Biochemist: The target is an S1 RNA-binding domain-containing protein from Spiroplasma, and its site mixes aromatic and aliphatic side chains with polar and charged ones. How does a nanobody cover the greasy parts without stripping water from polar groups and leaving them unpaired?

The target sequence is: MEQAQFKIGDIIEATINNIVSFGVFCKCPNHYTGLIHISNISNSFVNNVEDYFSNGETIKVEIISIDNDNKKLSLSTKNFNIIAKNKENKKND

The starting nanobody is: QLQLVESGGGLVQAGGSMRLSCAASRNIGGMDVGWHRQAPGKQRELVAKIYRTRPYYADSVKGRFTISRDNTKNTVYLQMNSLKVEDTAVYYCAAFDASEWTEYWGQGTQVTVSS

The predicted pose of the binder on its target:
Amino acid sequence: MEQAQFKIGDIIEATINNIVSFGVFCKCPNHYTGLIHISNISNSFVNNVEDYFSNGETIKVEIISIDNDNKKLSLSTKNFNIIAKNKENKKND
Amino acid sequence: QLQLVESGGGLVQAGGSMRLSCAASRNIGGMDVGWHRQAPGKQRELVAKIYRTRPYYADSVKGRFTISRDNTKNTVYLQMNSLKVEDTAVYYCAAFDASEWTEYWGQGTQVTVSS
Repeated sequence: MEQAQFKIGDIIEATINNIVSFGVFCKCPNHYTGLIHISNISNSFVNNVEDYFSNGETIKVEIISIDNDNKKLSLSTKNFNIIAKNKENKKND
Repeated sequence: QLQLVESGGGLVQAGGSMRLSCAASRNIGGMDVGWHRQAPGKQRELVAKIYRTRPYYADSVKGRFTISRDNTKNTVYLQMNSLKVEDTAVYYCAAFDASEWTEYWGQGTQVTVSS
């Protein structure tokens, strides 16, 4: 069994594997499962998770809590200025 | 196991007010809570939440809706003022248990705003 080396505050890459109404579940290194709760996606209010993420995307995330016994990481993208995908495609730049 | 039951929905005229309640079957004081809505043909969207004790609102309802909770009654409220026809939706209460990574949902209550 691999020993976890994660620390709170670490920036890791995670791959989105399931989008639900309260957040996204991610595959993380070392067979950990990550969750970005809808409250941790952005400093702006997020009313629909699907506006920000797509399944299969690999993204940078911050670890905000660790459960080594259950191989779970609580994740955040608040500090990465994530923008809704439809707003990214706006012509009013 | 947690059950959430919404109440207080119904028909209201535009410009009116309505208060939704969400009764929980047990203590939810450690959970983040929110109200979502789903209009016909649209995806369910979060409209208000209490996160780390602070309320937050979608821009479409800011200044008109107020989320609150009474942990002694295990109840979450949504006060809706200055209602618009576009607020017509099924409203769902949700509670998120961060220790279990579990989101609990009610069955929803219909709010219909007529012009």

Structural biologist: Every structure and binding effect we discuss is computed, and none is measured. Numbering runs sequentially along each chain, with no antibody scheme.

At the start, the binder's CDR3 loop sets Phe96 against target Phe22, Leu35 and His37, Trp101 against the strands around target Phe25, and Glu103 against target Phe22. In CDR2, Tyr51 meets target Ser39, while Tyr56 and Ala58 meet target Phe45. From the framework, Leu46 also reaches target Phe45, and Trp105 reaches target Ser21. Each trial is compared with the best design so far, the baseline.

Biochemist: What happens to binding when the binder carries W101Q?

Structural biologist: Predicted binding deteriorates. Binder Trp101 lies against target Phe25, Thr33, Gly34, Leu35, Lys72 and Leu73, whereas the glutamine variant cannot be placed reliably. A small polar amide is presumably a poor substitute for the broad indole ring. Trp101 stays.

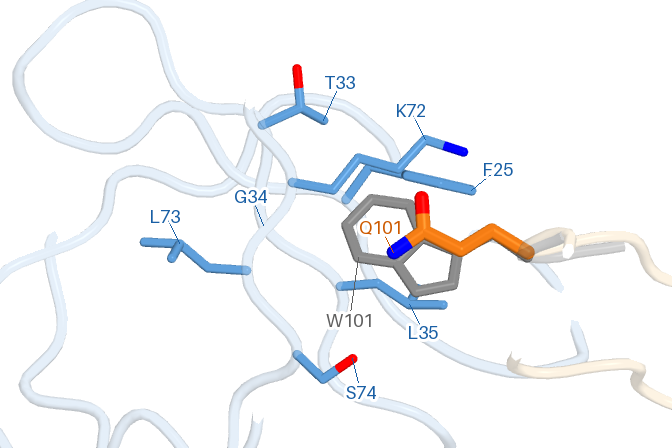
W101Q overlaid on the earlier pose, with the old side chain gray, the new one orange, and target residues including Phe25, Leu35 and Lys72 blue. In every panel, a dashed line is a polar contact in that particular model; the text goes by what most predictions agree on, which may be fewer bonds.

Biochemist: After Y57F in CDR2, how well does the nanobody bind?

Structural biologist: Less well than before, by prediction. Binder Tyr57 only grazes target Phe45, yet removing its hydroxyl leaves the binding geometry uncertain. That marginal contact does not explain the loss. The tyrosine is kept.

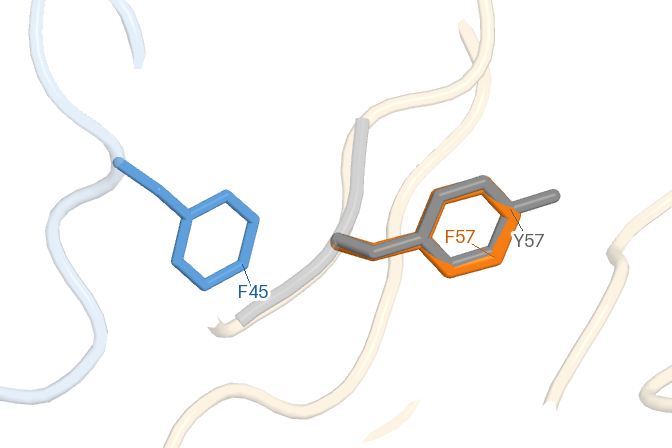
Y57F overlaid on the earlier pose, beside target Phe45.

Biochemist: True or false: the variant combining G30I, P55T, A98L and T102E binds less tightly than the baseline.

Structural biologist: True, it is predicted to bind less tightly, and the set is dropped. Binder Gly30 in CDR1, Pro55 in CDR2, and Ala98 and Thr102 in CDR3 have no lasting contact with the target, and the variant has no dependable placement. Replacing a glycine or proline could alter loop shape, but no single mutation can be blamed.

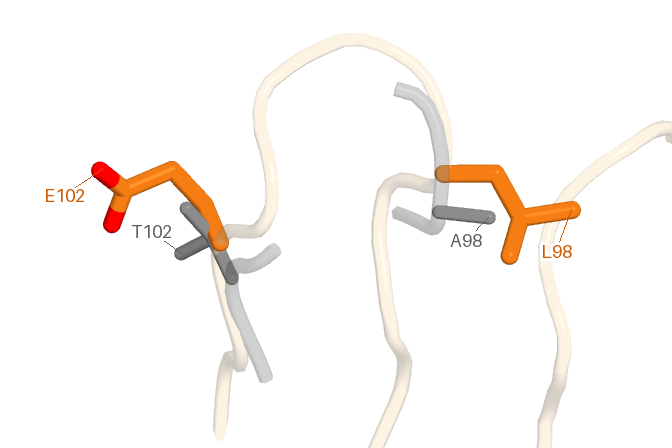
A98L and T102E overlaid on the earlier pose, with no target residue near enough to draw.

Biochemist: Is W101M predicted to improve on the baseline?

Structural biologist: No, it is a computed step backward. Methionine is hydrophobic, but no convincing arrangement replaces the one tryptophan makes around target Phe25 and Leu35. Greasiness alone seems insufficient, so the ring is retained.

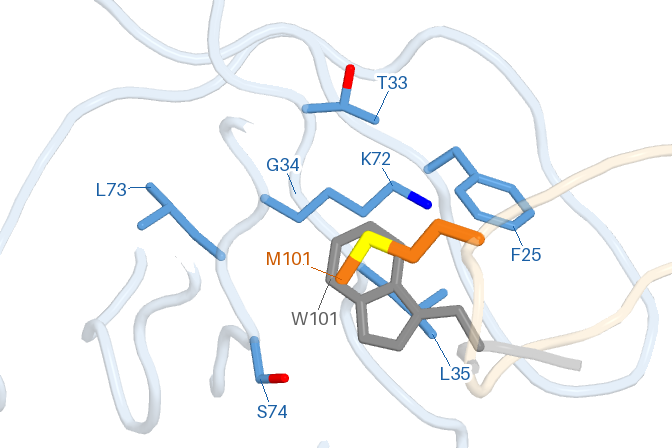
W101M among target residues including Phe25, Leu35 and Lys72.

Biochemist: And what does W101S do to binding?

Structural biologist: Modelled binding deteriorates, and the baseline stands. Serine is too short to span the patch from target Phe25 to Leu73, and the variant's position on the target is unresolved. Together with glutamine and methionine, this suggests a need for a large, flat surface.

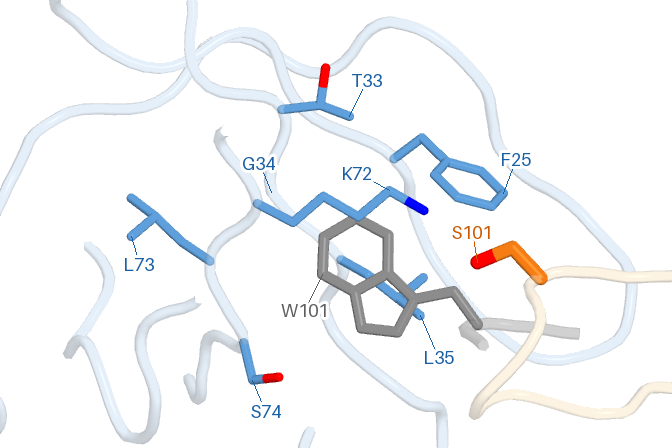
W101S with target residues including Phe25, Gly34 and Leu73.

Biochemist: After F96Y in CDR3, how well does it bind?

Structural biologist: It is expected to bind less well, so Phe96 stays. That binder ring sits among target Phe22, Leu35 and His37, and the tyrosine version yields no trustworthy complex. The added hydroxyl may crowd those neighbors or be buried without a partner.

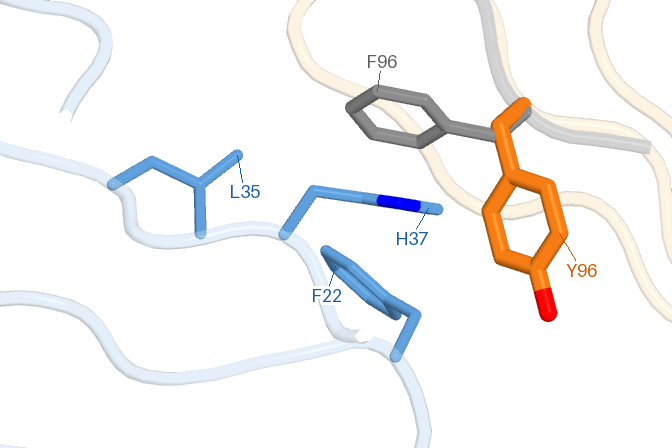
F96Y overlaid on the earlier pose, with target Phe22, Leu35 and His37.

Biochemist: True or false: E103I weakens binding relative to the baseline.

Structural biologist: True, according to the prediction. Binder Glu103 rests against target Phe22, where isoleucine might seem a natural partner, but the variant finds no well-defined fit. Glutamate's reach or polar tip may matter, and it is kept.

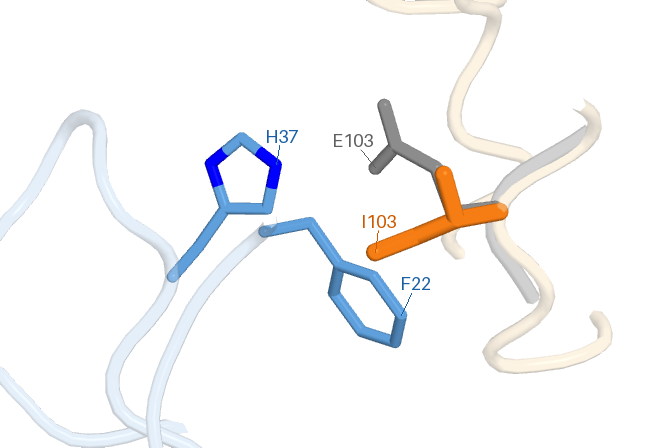
E103I overlaid on the earlier pose, with target Phe22 and His37.

Biochemist: Is K49L, in CDR2, predicted to be an improvement?

Structural biologist: Yes, predicted binding improves, and K49L enters the baseline. Binder Lys49 skims target Ile38 and Ser39, while leucine lightly touches those plus Phe22 and His37. The nanobody also shifts, and its Leu46 gains a backbone hydrogen bond to target Asn47. Since leucine's own contacts are faint, the benefit may come from removing a charge that is costly to bury and letting the binder reseat.

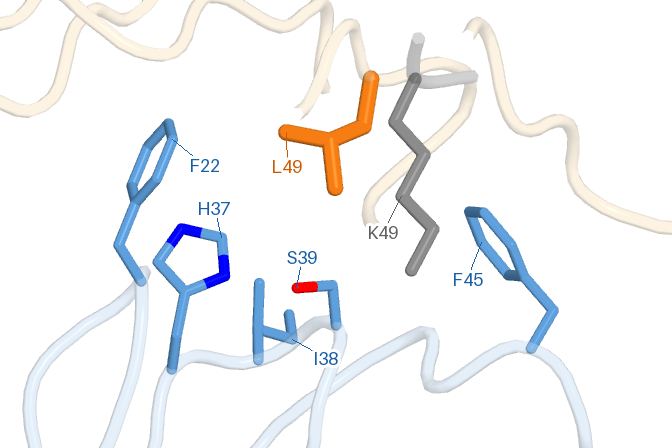
K49L with target Phe22, His37, Ile38, Ser39 and Phe45.

Biochemist: What happens when CDR3 carries S99R?

Structural biologist: Computed binding stays level. Either residue at binder position 99 makes a backbone hydrogen bond to target Lys72, which may be why the side chain matters little. Framework Arg44 gains a backbone hydrogen bond to target Asn48 without evident benefit. The baseline is unchanged.

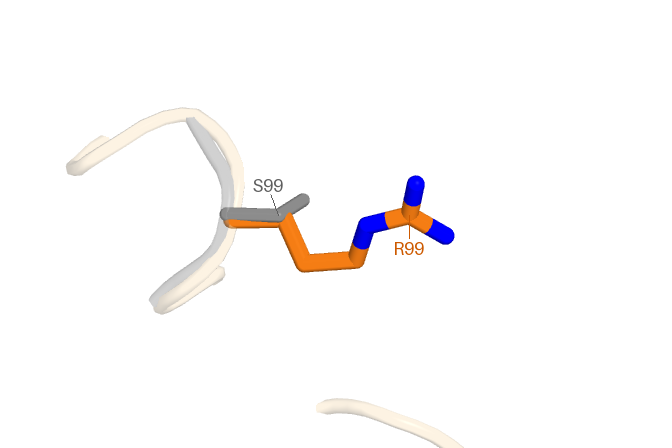
S99R, with no target residue near enough to draw.

Biochemist: After Y51M, how well does the nanobody bind?

Structural biologist: Better than before, by prediction, and Met51 is carried forward. In the current baseline, binder Tyr51 contacts target His37 and Ser39 and hydrogen-bonds to Asn40. Methionine keeps the packing and gives up the bond. A flexible chain perhaps fits here more easily than a rigid ring, and a hydrogen bond can be worth little when water supplies an equivalent.

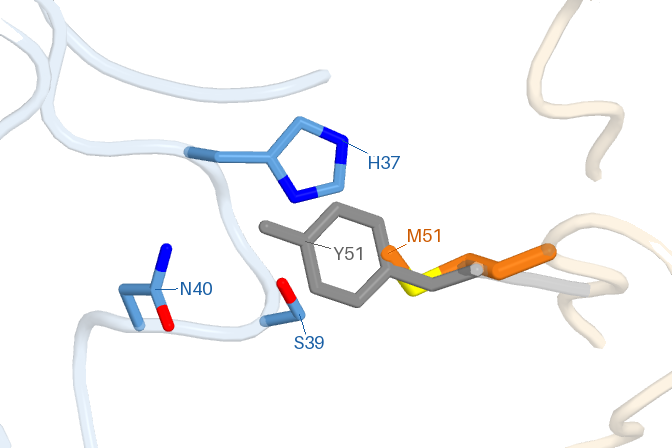
Y51M with target His37, Ser39 and Asn40.

Biochemist: True or false: the G30S variant binds less tightly than the baseline.

Structural biologist: False, modelled binding is roughly equal. Neither glycine nor serine at this CDR1 position engages the target consistently, so the interface has little to gain or lose. Gly30 remains.

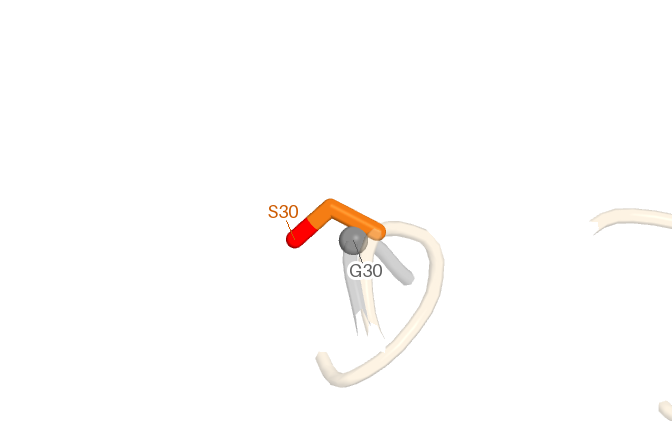
G30S, with no target residue within drawing range.

Biochemist: Are R52G, A98L, S99R and E100S together predicted to improve on the baseline?

Structural biologist: Yes, they are a computed improvement, and all are adopted. Binder position 52 in CDR2 has no persistent target contact before or after. In CDR3, Leu98 now brushes target His37, Ser100 now brushes target Lys72, and Arg99 makes a backbone hydrogen bond to that lysine, which Ser99 only grazes in the outgoing baseline. Binder Phe96 also gains contact with target Phe25.

The credit cannot be assigned. S99R alone is neutral on an earlier baseline, and A98L also appears in a losing combination.

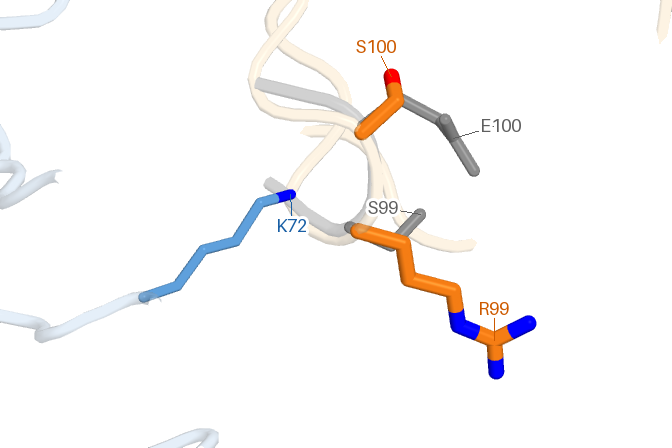
S99R and E100S beside target Lys72.

Biochemist: What happens to binding with Y56P?

Structural biologist: It is predicted to deteriorate, so Tyr56 stays. Both residues lie against target Phe45, so the contacts alone do not explain it. Proline may offer a poorer surface than an aromatic ring, or constrain the CDR2 backbone unfavorably.

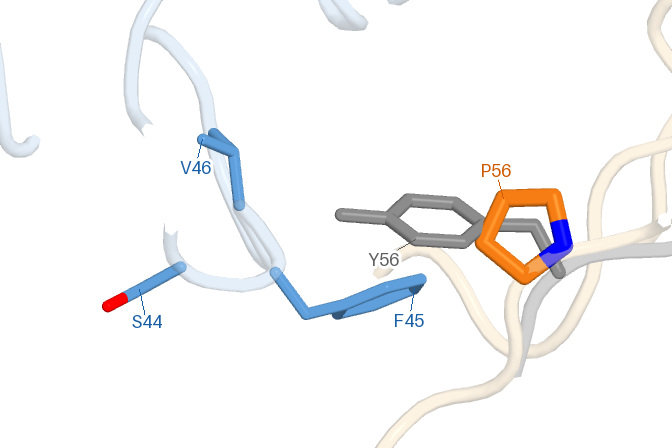
Y56P with target Ser44, Phe45 and Val46.

Biochemist: After F96Y on the present baseline, how well does it bind?

Structural biologist: Far less well, by prediction, and the mutation is rejected. Binder Phe96 contacts target Phe22, Phe25, Leu35 and His37, but tyrosine keeps only Phe22. Binder Leu49 and Ala94 lose their packing against target Phe22, and binder Leu46 trades packing on target Asn47 for Ile38. A new hydrogen bond from binder Glu103 to target Ser21 does not compensate. Apparently one hydroxyl in this hydrophobic cluster disturbs the surrounding interface too.

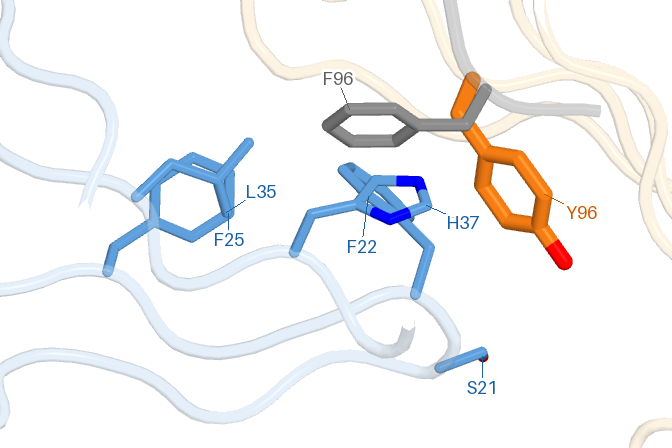
F96Y with target Ser21, Phe22, Phe25, Leu35 and His37.

Biochemist: True or false: W101M, made on this baseline, weakens binding.

Structural biologist: True, and the predicted loss is large. Methionine still reaches target Phe25 and Lys72 but gives up Thr33, Gly34, Leu35 and Leu73. Elsewhere, binder Phe96 loses target His37, and binder Leu46 loses its packing and backbone hydrogen bond with target Asn47. The indole seems both to cover its patch and to steady the whole nanobody. It stays.

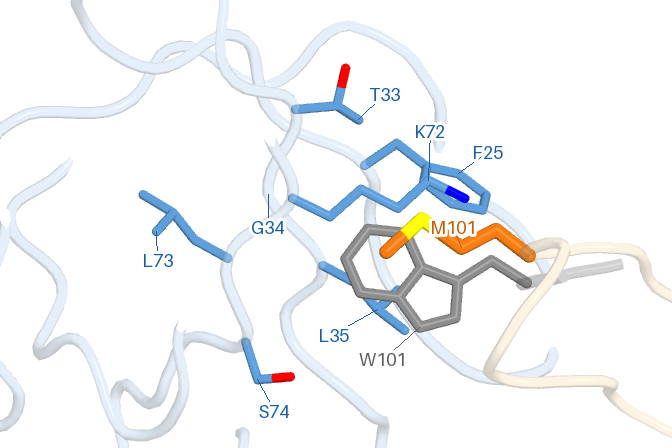
W101M with target residues including Phe25, Thr33, Leu35 and Lys72.

Biochemist: Is the combination M51Y, Y57I, A95S and R99Y predicted to be an improvement?

Structural biologist: No, it is a large step backward in computed binding and is discarded. The mutated positions keep their target partners: 51 meets His37 and Ser39, 57 skims Phe45, 95 in CDR3 skims Phe22, and 99 holds its backbone hydrogen bond to Lys72. Binder Tyr56 gains a hydrogen bond to the backbone of target Val46, while binder Leu46 loses its packing and bond with target Asn47. That loss may contribute, as may undoing the favorable Y51M, but neither is isolated here.

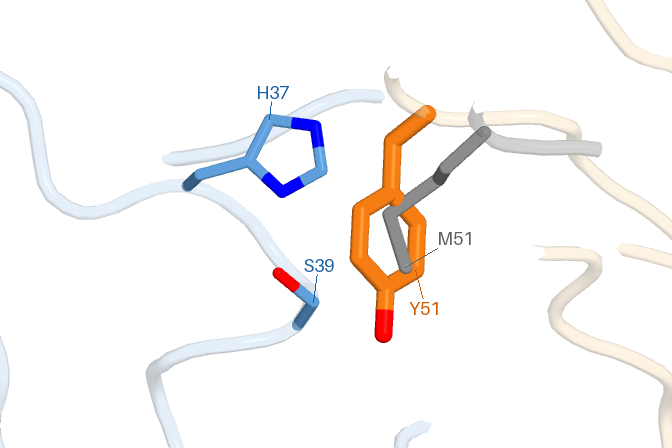
M51Y with target His37 and Ser39.

Biochemist: After L98K, how well does the nanobody bind?

Structural biologist: About as well as before, in the prediction. Binder Leu98's light touch on target His37 disappears, as does the contact between binder Phe96 and target Phe25, which suggests that neither is essential. The baseline keeps leucine.

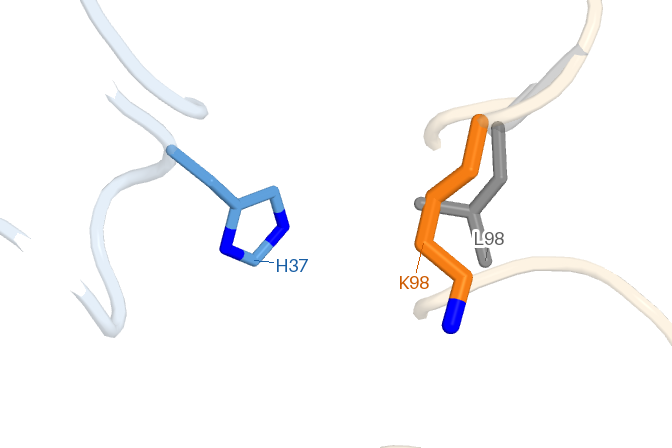
L98K near target His37.

Biochemist: What happens when the binder carries D32S, Y56F, Y57L and E103R?

Structural biologist: Predicted binding deteriorates sharply, and none is adopted. In the baseline, binder Asp32 in CDR1 touches target Phe22 and hydrogen-bonds to His37. Binder Glu103 lies along target Val20, Ser21 and Phe22, hydrogen-bonding to the backbone of the latter pair. Binder Tyr56 rests on target Phe45, which binder Tyr57 grazes. The variant has no reliable bound arrangement.

A carboxylate can accept hydrogen bonds from backbone amides, which arginine's side chain cannot, and serine has less reach than aspartate. Losing the acids is therefore a plausible cause, although the tyrosine mutations could also contribute.

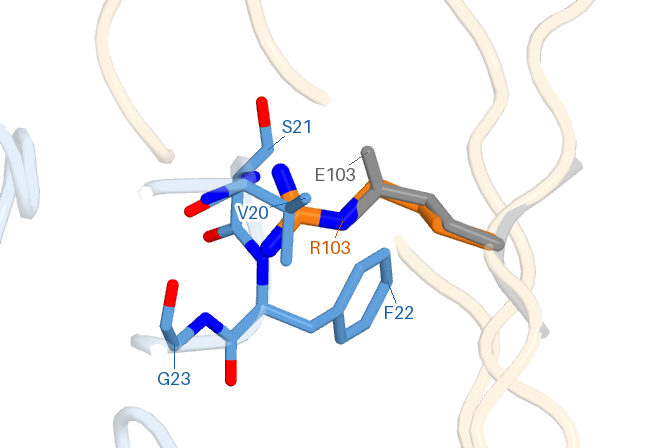
E103R overlaid on the earlier pose, with target Val20, Ser21, Phe22 and Gly23.

Biochemist: Which design is best overall?

Structural biologist: The one carrying K49L, Y51M, R52G, A98L, S99R and E100S. It is predicted to bind far better than the start, with moderate confidence in the modelled interface.

Its sequence is: QLQLVESGGGLVQAGGSMRLSCAASRNIGGMDVGWHRQAPGKQRELVALIMGTRPYYADSVKGRFTISRDNTKNTVYLQMNSLKVEDTAVYYCAAFDLRSWTEYWGQGTQVTVSS

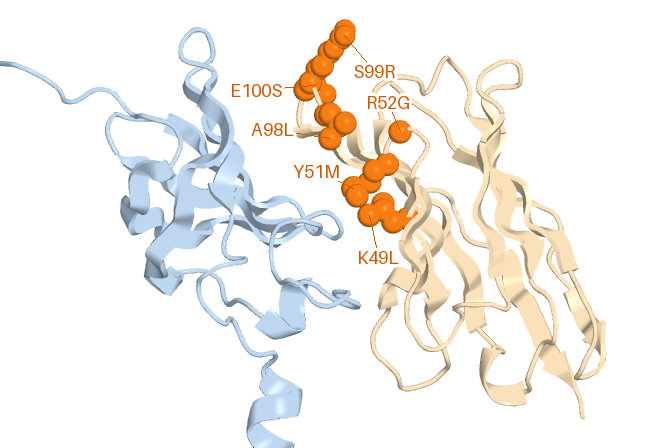
The whole final complex, with the target pale blue, the binder pale orange, and side chains that differ from the start as orange spheres.

Biochemist: So what does this target want from a binder?

Structural biologist: The predictions favor aromatic anchors in CDR3: tryptophan at 101 across the strands bearing target Phe25, Leu35 and Lys72, and phenylalanine at 96 against target Phe22, Leu35 and His37. In CDR2, they favor leucine over lysine at 49 near target Phe22, methionine over tyrosine at 51 beside target His37 and Ser39, and tyrosine over proline at 56 on target Phe45.

The favored design also pairs the neighboring polar groups. Binder Glu103 bonds to the backbone of target Ser21 and Phe22, and binder Asp32, never mutated alone, bonds to target His37. Binder Arg44, Leu46 and Arg99 make backbone hydrogen bonds to target Asn48, Asn47 and Lys72, respectively. Binder positions 30, 98 and 99 tolerate the single mutations tried.

The predictions argue against shrinking the binder's Trp101, adding a hydroxyl to Phe96, making Glu103 hydrophobic, or assuming that a lightly engaged residue such as Tyr57 is free to change.